The binder covers a surface of the bacterial response regulator DivK formed by the start of the target's first helix, the loops beside it, and a largely hydrophobic loop leading into its last helix. Nothing here was measured in a laboratory: the structures and the effect of each mutation are computed predictions.

Target sequence: MAMPARILLVEHNPYNLELLSTLLEKEGYLTLGVTTLEAFDQALANAPIIHLALVDIDGFDRGIWLRCEALHARGIPLLVIAPGTSLAGRGESYRYGARGVLIKPLVTREVVTAIASLLEGSA

Starting binder: EKYKRRGVIIKYDGEELLVLGSNDSDDDDDEEAIIESLAALVKNKPQFYKLYLKVVRRYRRRRRR

Predicted complex (target, then binder):
Amino acid sequence: MAMPARILLVEHNPYNLELLSTLLEKEGYLTLGVTTLEAFDQALANAPIIHLALVDIDGFDRGIWLRCEALHARGIPLLVIAPGTSLAGRGESYRYGARGVLIKPLVTREVVTAIASLLEGSA
Amino acid sequence: EKYKRRGVIIKYDGEELLVLGSNDSDDDDDEEAIIESLAALVKNKPQFYKLYLKVVRRYRRRRRR
């Protein structure tokens, strides 16, 4: 039996973190949630293997991009969640190694499909 | 002190939308925030246009009370 993939969830709003975690765990993923850049750093330093990161940039300062770069350097696929009005956020995401950008509001099927696609490409 | 809102799940036409909660809301008008999110959505996903109109029409009726 294959081990379930572990997804790092980076989300400043703890209610949103819970919502996303519940969605992904229903799909069979393990989740590790962080709401601060400090916790993000700790997860990268100390956590079990992370197979994909889902990062909502809303609520973080520009330091979020340094952490996205650290994910890229480790070869961890990155999906960024960005506000619909943030063209700059989309451009920044790809500059810092995002493999995809999901625009709010999210369509659940698109989120699940994007995650599965990136995990298959990483196998 | 600003507070964070809960997200909302909207089911429409066999799809499920996650409207994530805001990080720094000053008021509790959840429908206005949903309308703004749907307006952004329909720019790129016009299949949700009828949902957007339905929500806007419901909001306008409530304000006319």

At the outset, binder strand residues E16 and L18 pair through their backbones with target T108 and L106. The binder's N-terminal loop lies over target H12 to Y15, and its helix meets target P105. Each candidate adds binder mutations to the reference, the best design so far, which is initially the starting binder.

## Candidate 1

K4L+N23S+S37I+K45F is predicted to be strongly deleterious and is dropped. In the reference, K4 lies along target H12 to Y15, N23 hydrogen-bonds to the backbone of target N13 and D58, S37 touches target P105, and K45 forms a salt bridge with target E110. Phenylalanine cannot make that bridge, but the candidate has no reliable placement, so the responsible mutation is unknown.

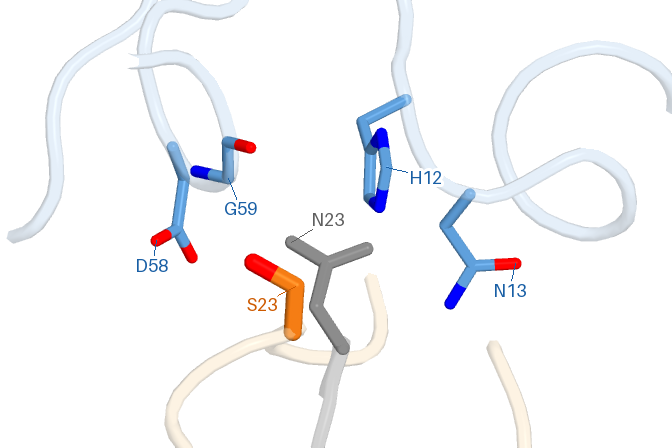
Binder N23S beside target H12, N13, D58 and G59, with the old side chain in gray, the new one in orange and target residues in blue. In every panel, a dashed line is a polar contact in that particular model; some don't hold up in repeat predictions, and the text doesn't count them.

## Candidate 2

R5N+R6Y+I9W falls far behind in the prediction, and the reference stands. Binder R5 bonds through its backbone to target N13, R6 rests on target Y15, and I9 on target L19. Tryptophan may be too bulky for the last site, though the complex is too uncertain to show this.

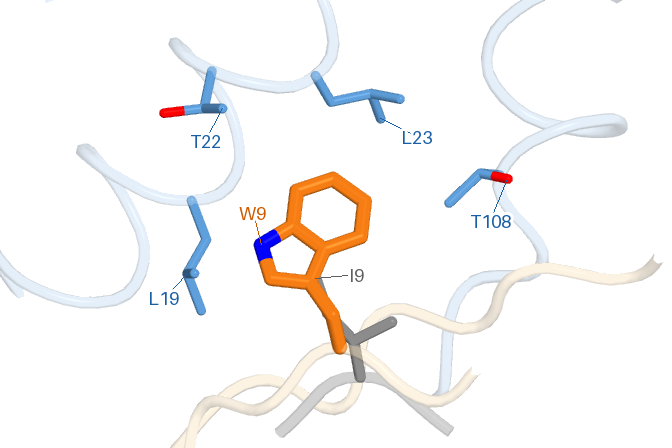
Binder I9W near target L19, T22, L23 and T108.

## Candidate 3

I9P+K45N underperforms badly in silico and is discarded. No dependable binding mode emerges. Proline lacks a backbone NH and could disrupt the binder's first strand, which holds I9 against target L19. Asparagine at 45 is shorter than lysine and uncharged, forfeiting the salt bridge to target E110.

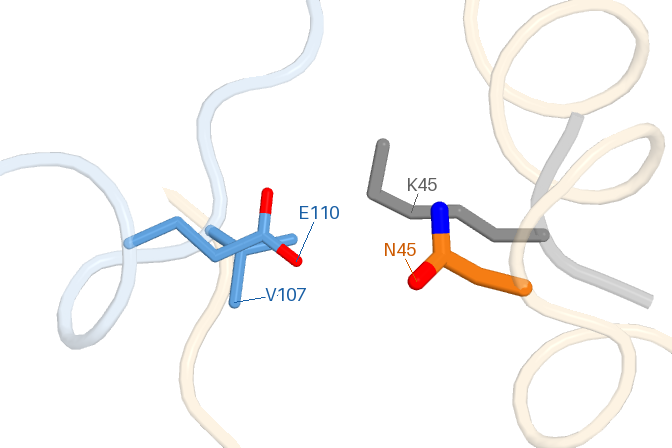
Binder K45N with target V107 and E110.

## Candidate 4

K4P+G7P+G21P comes out ahead in the prediction and becomes the reference. Binder P4 keeps contact with target P14 and Y15, while P7 settles against target Y15 and L19, where glycine only grazed the surface. P21 loses glycine's backbone bonds to target N13 and N16. Binder S22 and N23 also lose their bonds to the target's N13 and D58 region, though S22 forms a new one to D58. Stiffer loops and added nonpolar contact may outweigh these losses.

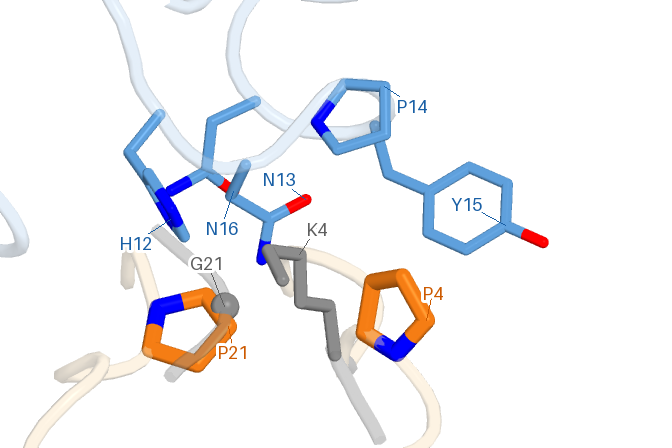
Binder K4P and G21P along target H12, N13, P14, Y15 and N16.

## Candidate 5

L18M+D24S+L41N+K45W is predicted to be highly deleterious and is not kept. Binder M18 preserves the strand pairing and reaches further, to target L20, L23 and T108. However, polar N41 only brushes target P105, where leucine sat firmly, and W45 retains neither the V107 contact nor the E110 salt bridge. Position 24 stays off the target. The losses at 41 and 45 are the likelier causes.

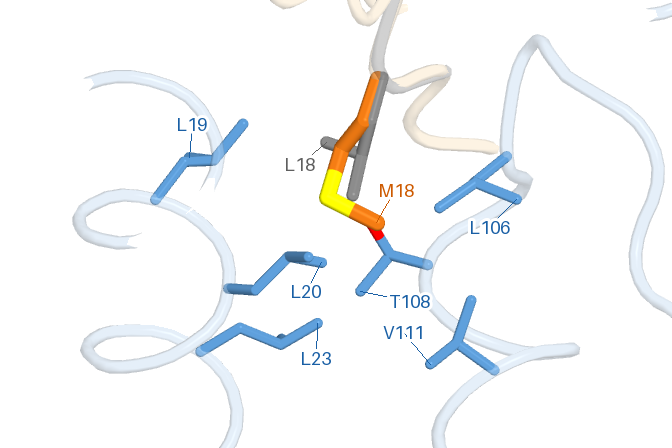
Binder L18M among target L19, L20, L23, L106, T108 and V111.

## Candidate 6

With V19Y+N23H, the design lands well behind in the prediction, so the reference is unchanged. Binder V19 lightly touches target P105, and N23 hydrogen-bonds to target H12. Both replacements bring larger rings that might crowd these sites, but the candidate cannot be positioned with any certainty.

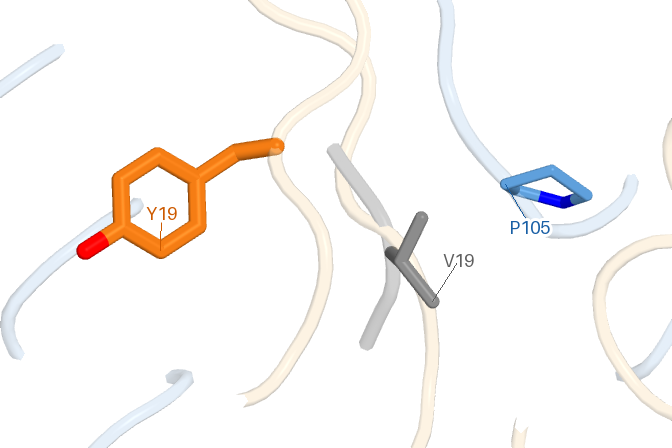
Binder V19Y near target P105, with the variant overlaid on the earlier pose.

## Candidate 7

A33F+N44R outperforms the reference in silico and replaces it. Neither binder position previously held a lasting contact, and F33 still has none. R44 now reaches from the helix to lie against target I103 and hydrogen-bond to the backbone of I103, K104 and P105. Arginine's length and multiple donors suit exposed carbonyls, making it the probable contributor, although the mutations are not tested separately.

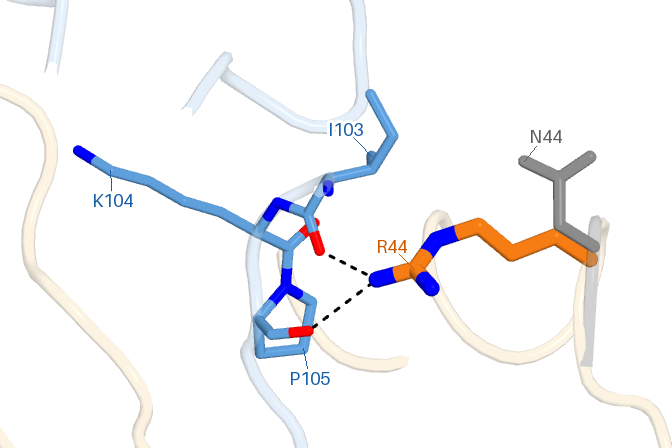
Binder N44R with target I103, K104 and P105.

## Candidate 8

R5K+R6K+L17I is predicted to be neutral and is not adopted. Binder K5 keeps the bond to target N13, which uses only the backbone. K6 still lies on target Y15 without arginine's hydrogen bond, suggesting that the bond matters little. Position 17 trades target V107 for P105.

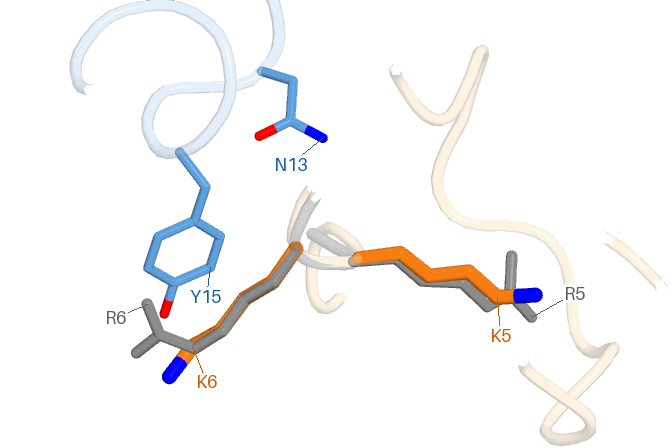
Binder R5K and R6K beside target N13 and Y15.

## Candidate 9

E1Q+N23D+R44N underperforms by a wide margin in silico and is set aside, with no trustworthy arrangement of the chains. Reverting binder R44 removes the side chain that bonds to target I103 through P105. At 23, which touches target G59, aspartate would bring negative charge near target D58 and may be repelled. Binder E1 has no stable contact to lose.

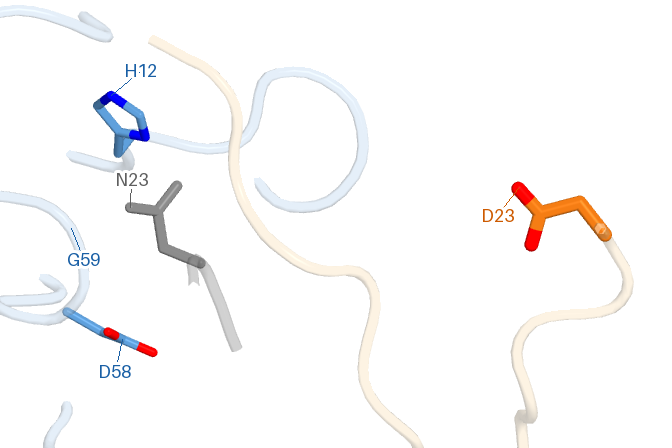
Binder N23D near target H12, D58 and G59, with the variant superposed on the earlier pose.

## Candidate 10

P4A+R5W+R6S comes out behind in the prediction and is not retained. Binder A4 loses target P14 and Y15, and S6 only skims the tyrosine that arginine covered. W5 preserves the backbone bond to target N13, and binder P21 gains one. The shorter side chains at 4 and 6 probably leave Y15 too exposed.

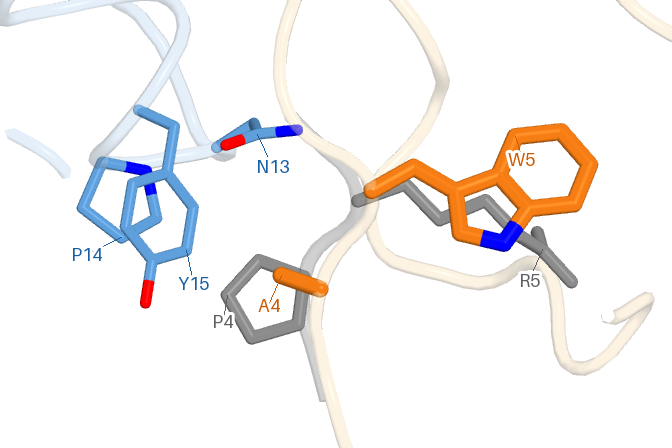
Binder R5W and P4A with target N13, P14 and Y15.

## Candidate 11

R6K+I9K makes essentially no difference in the prediction, and the reference stays. Binder K6 again lies against target Y15 without a hydrogen bond. K9 maintains contact with target L19, presumably because lysine's hydrocarbon stem can stand in for isoleucine.

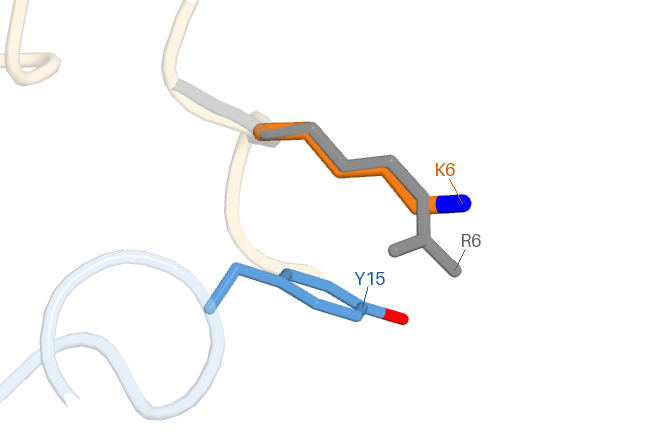
Binder R6K next to target Y15.

## Candidate 12

P7E+L17K+S37W is predicted to be severely deleterious and goes no further. It puts charges where binder P7 meets target Y15 and L19 and where binder L17 meets target V107. It also places a large ring where S37 adjoins target P105. Any of these could be costly, and the modelled complex is too doubtful to distinguish them.

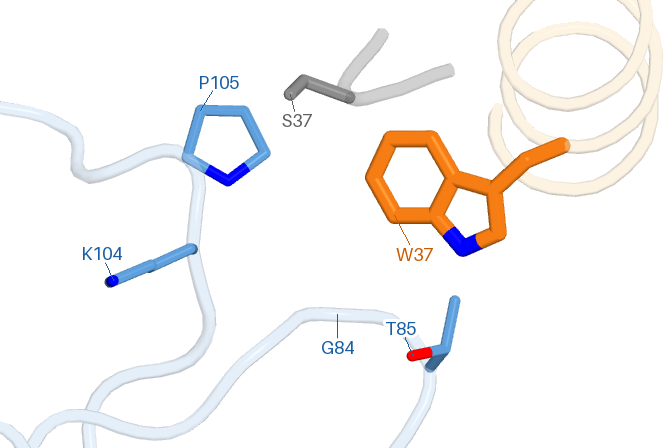
Binder S37W near target G84, T85, K104 and P105, with the variant overlaid on the earlier pose.

## Candidate 13

P7L+L17M+L20Y+P21M trails far behind in the prediction and is dropped. The binder shifts, and its N-terminal loop moves toward target H12, losing the P4 contacts with target P14 and Y15 and the R5 bond to N13. L7 leaves target Y15 and L19 for N16 and K104. Y20 gives up target N16 and L106 while gaining P105, and M17 and M21 make little contact. Removing prolines and enlarging residue 20 may together unseat the loops.

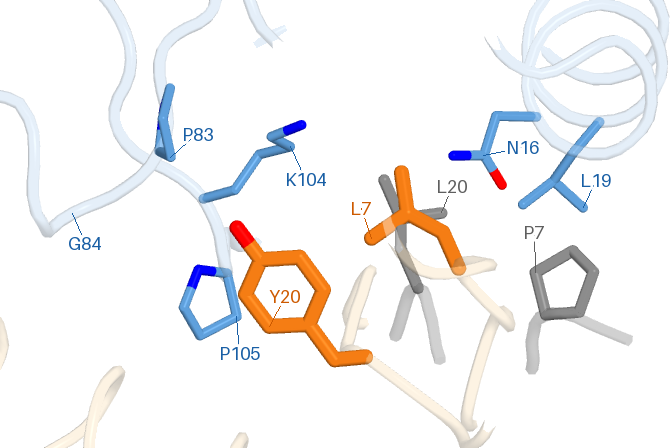
Binder L20Y and P7L with target N16, L19, P83, G84, K104 and P105, the old binder superposed on the new pose.

## Candidate 14

L17K+L18K+N23K heavily underperforms in silico and is discarded without yielding a credible complex. In the reference, binder L17 touches target V107, L18 sits against target L19 and L106, and N23 touches target G59. Lysine could still pair its backbone at 18, but burying charge among these leucines is probably unfavorable.

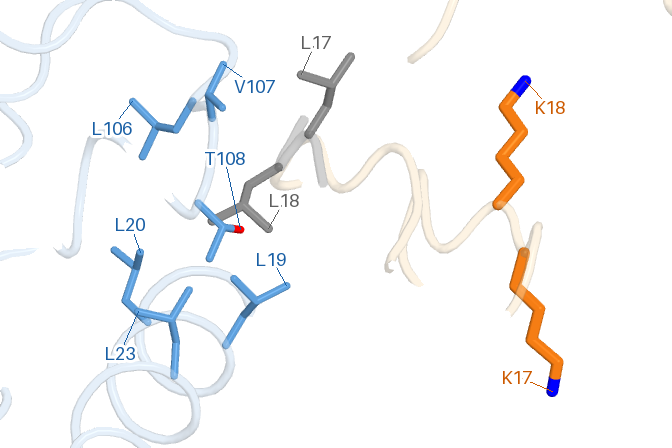
Binder L18K and L17K near target L19, L20, L23, L106, V107 and T108, with the variant overlaid on the earlier pose.

## Candidate 15

L17I+V19L+N23V+A40L is predicted to be beneficial and is carried forward as the reference. Binder L19 closes on target P105, which valine scarcely reached, and L40 adds contact with target G84 and T85. V23 stays against target G59, while I17 leaves V107 and only grazes P105 and L106. The longer nonpolar side chains at 19 and 40 plausibly supply the gain.

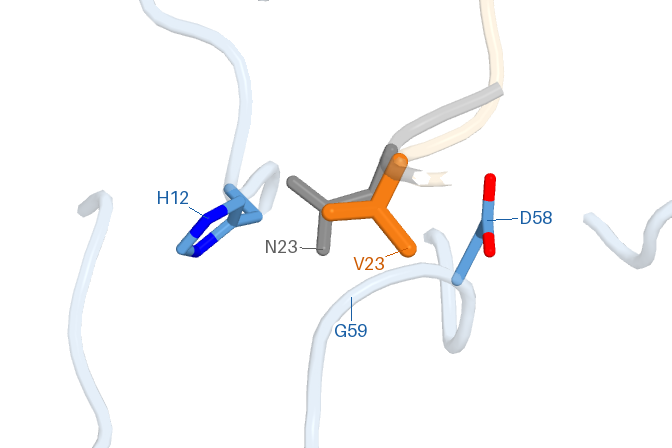
Binder N23V beside target H12, D58 and G59.

## Candidate 16

L20M+S22T+V23S finishes level in the prediction, leaving the reference in place. Binder M20 keeps leucine's contacts and adds target L20. T22 rests on target D58, S23 hydrogen-bonds to it, and binder P21 gains a backbone bond to target K104. Binder L40 loses target G84. The added contacts bring no net benefit, for reasons that remain unclear.

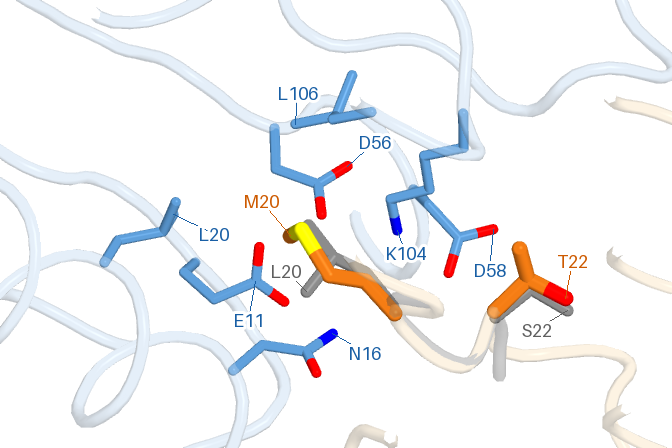
Binder L20M and S22T with target E11, N16, L20, D56, D58, K104 and L106.

## Candidate 17

S22N+E31D+E36K comes out ahead in the prediction and takes over as the reference. Where serine hardly met target D58, binder N22 fits against D58 and P83 and hydrogen-bonds to K104. Binder L20 also gains contact with target L20. The amide's extra reach is a plausible explanation, although positions 31 and 36, both off the interface, could contribute through charge or helix stability.

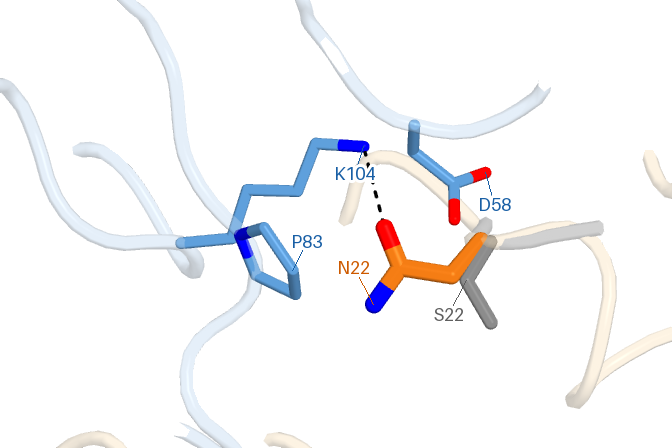
Binder S22N with target D58, P83 and K104.

## Candidate 18

E16A+P21M+L40F underperforms in silico and is not adopted. Binder A16 retains the backbone bonds to target T108 but loses glutamate's side-chain bond and contact there. M21 adds a backbone bond to target K104 but gives up proline's rigidity, and F40 touches the same residues as leucine. Binder N22 loses target P83, while V23 and K45 gain contact with target D58 and E110. The reduced hold on T108 may be responsible.

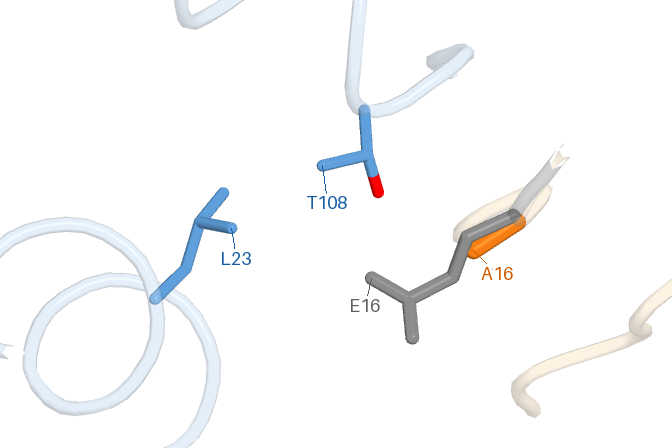
Binder E16A near target L23 and T108.

## Final design and target preferences

Candidate 17 is the best design overall, combining the mutations of candidates 4, 7, 15 and 17. It far outperforms the starting binder in silico, and its interface is predicted with confidence.

Final binder: EKYPRRPVIIKYDGEEILLLPNVDSDDDDDDEFIIKSLALLVKRKPQFYKLYLKVVRRYRRRRRR

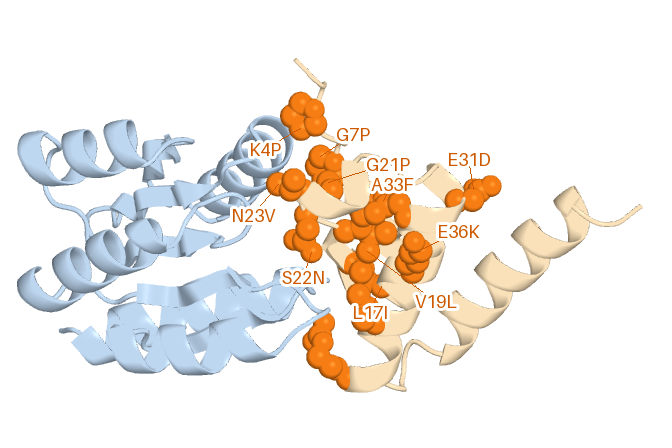
The final complex, with the target in pale blue, the binder in pale orange and side chains that differ from the start as orange spheres.

The predictions favor a binder strand paired with target L106 and T108, with glutamate at 16 and leucine at 18. Binder L19, L20, L40 and L41 supply nonpolar contact around target K104 to L106 and the G84 and T85 loop. Prolines at 4, 7 and 21 are favored as a set, with P4, P7 and a long side chain at 6 covering target Y15. The preferred polar contacts are binder R44 to the backbone of target I103 through P105, binder N22 to target K104, and binder K45 to target E110.

Lysine appears tolerated at binder positions 5, 6 and 9. The predictions disfavor designs that replace K45 or R44, shorten 4, 6 or 16, put charge at 7, 17, 18 or 23, or add bulk at 37. Because these mutations all come in combinations, each single-position preference remains an inference.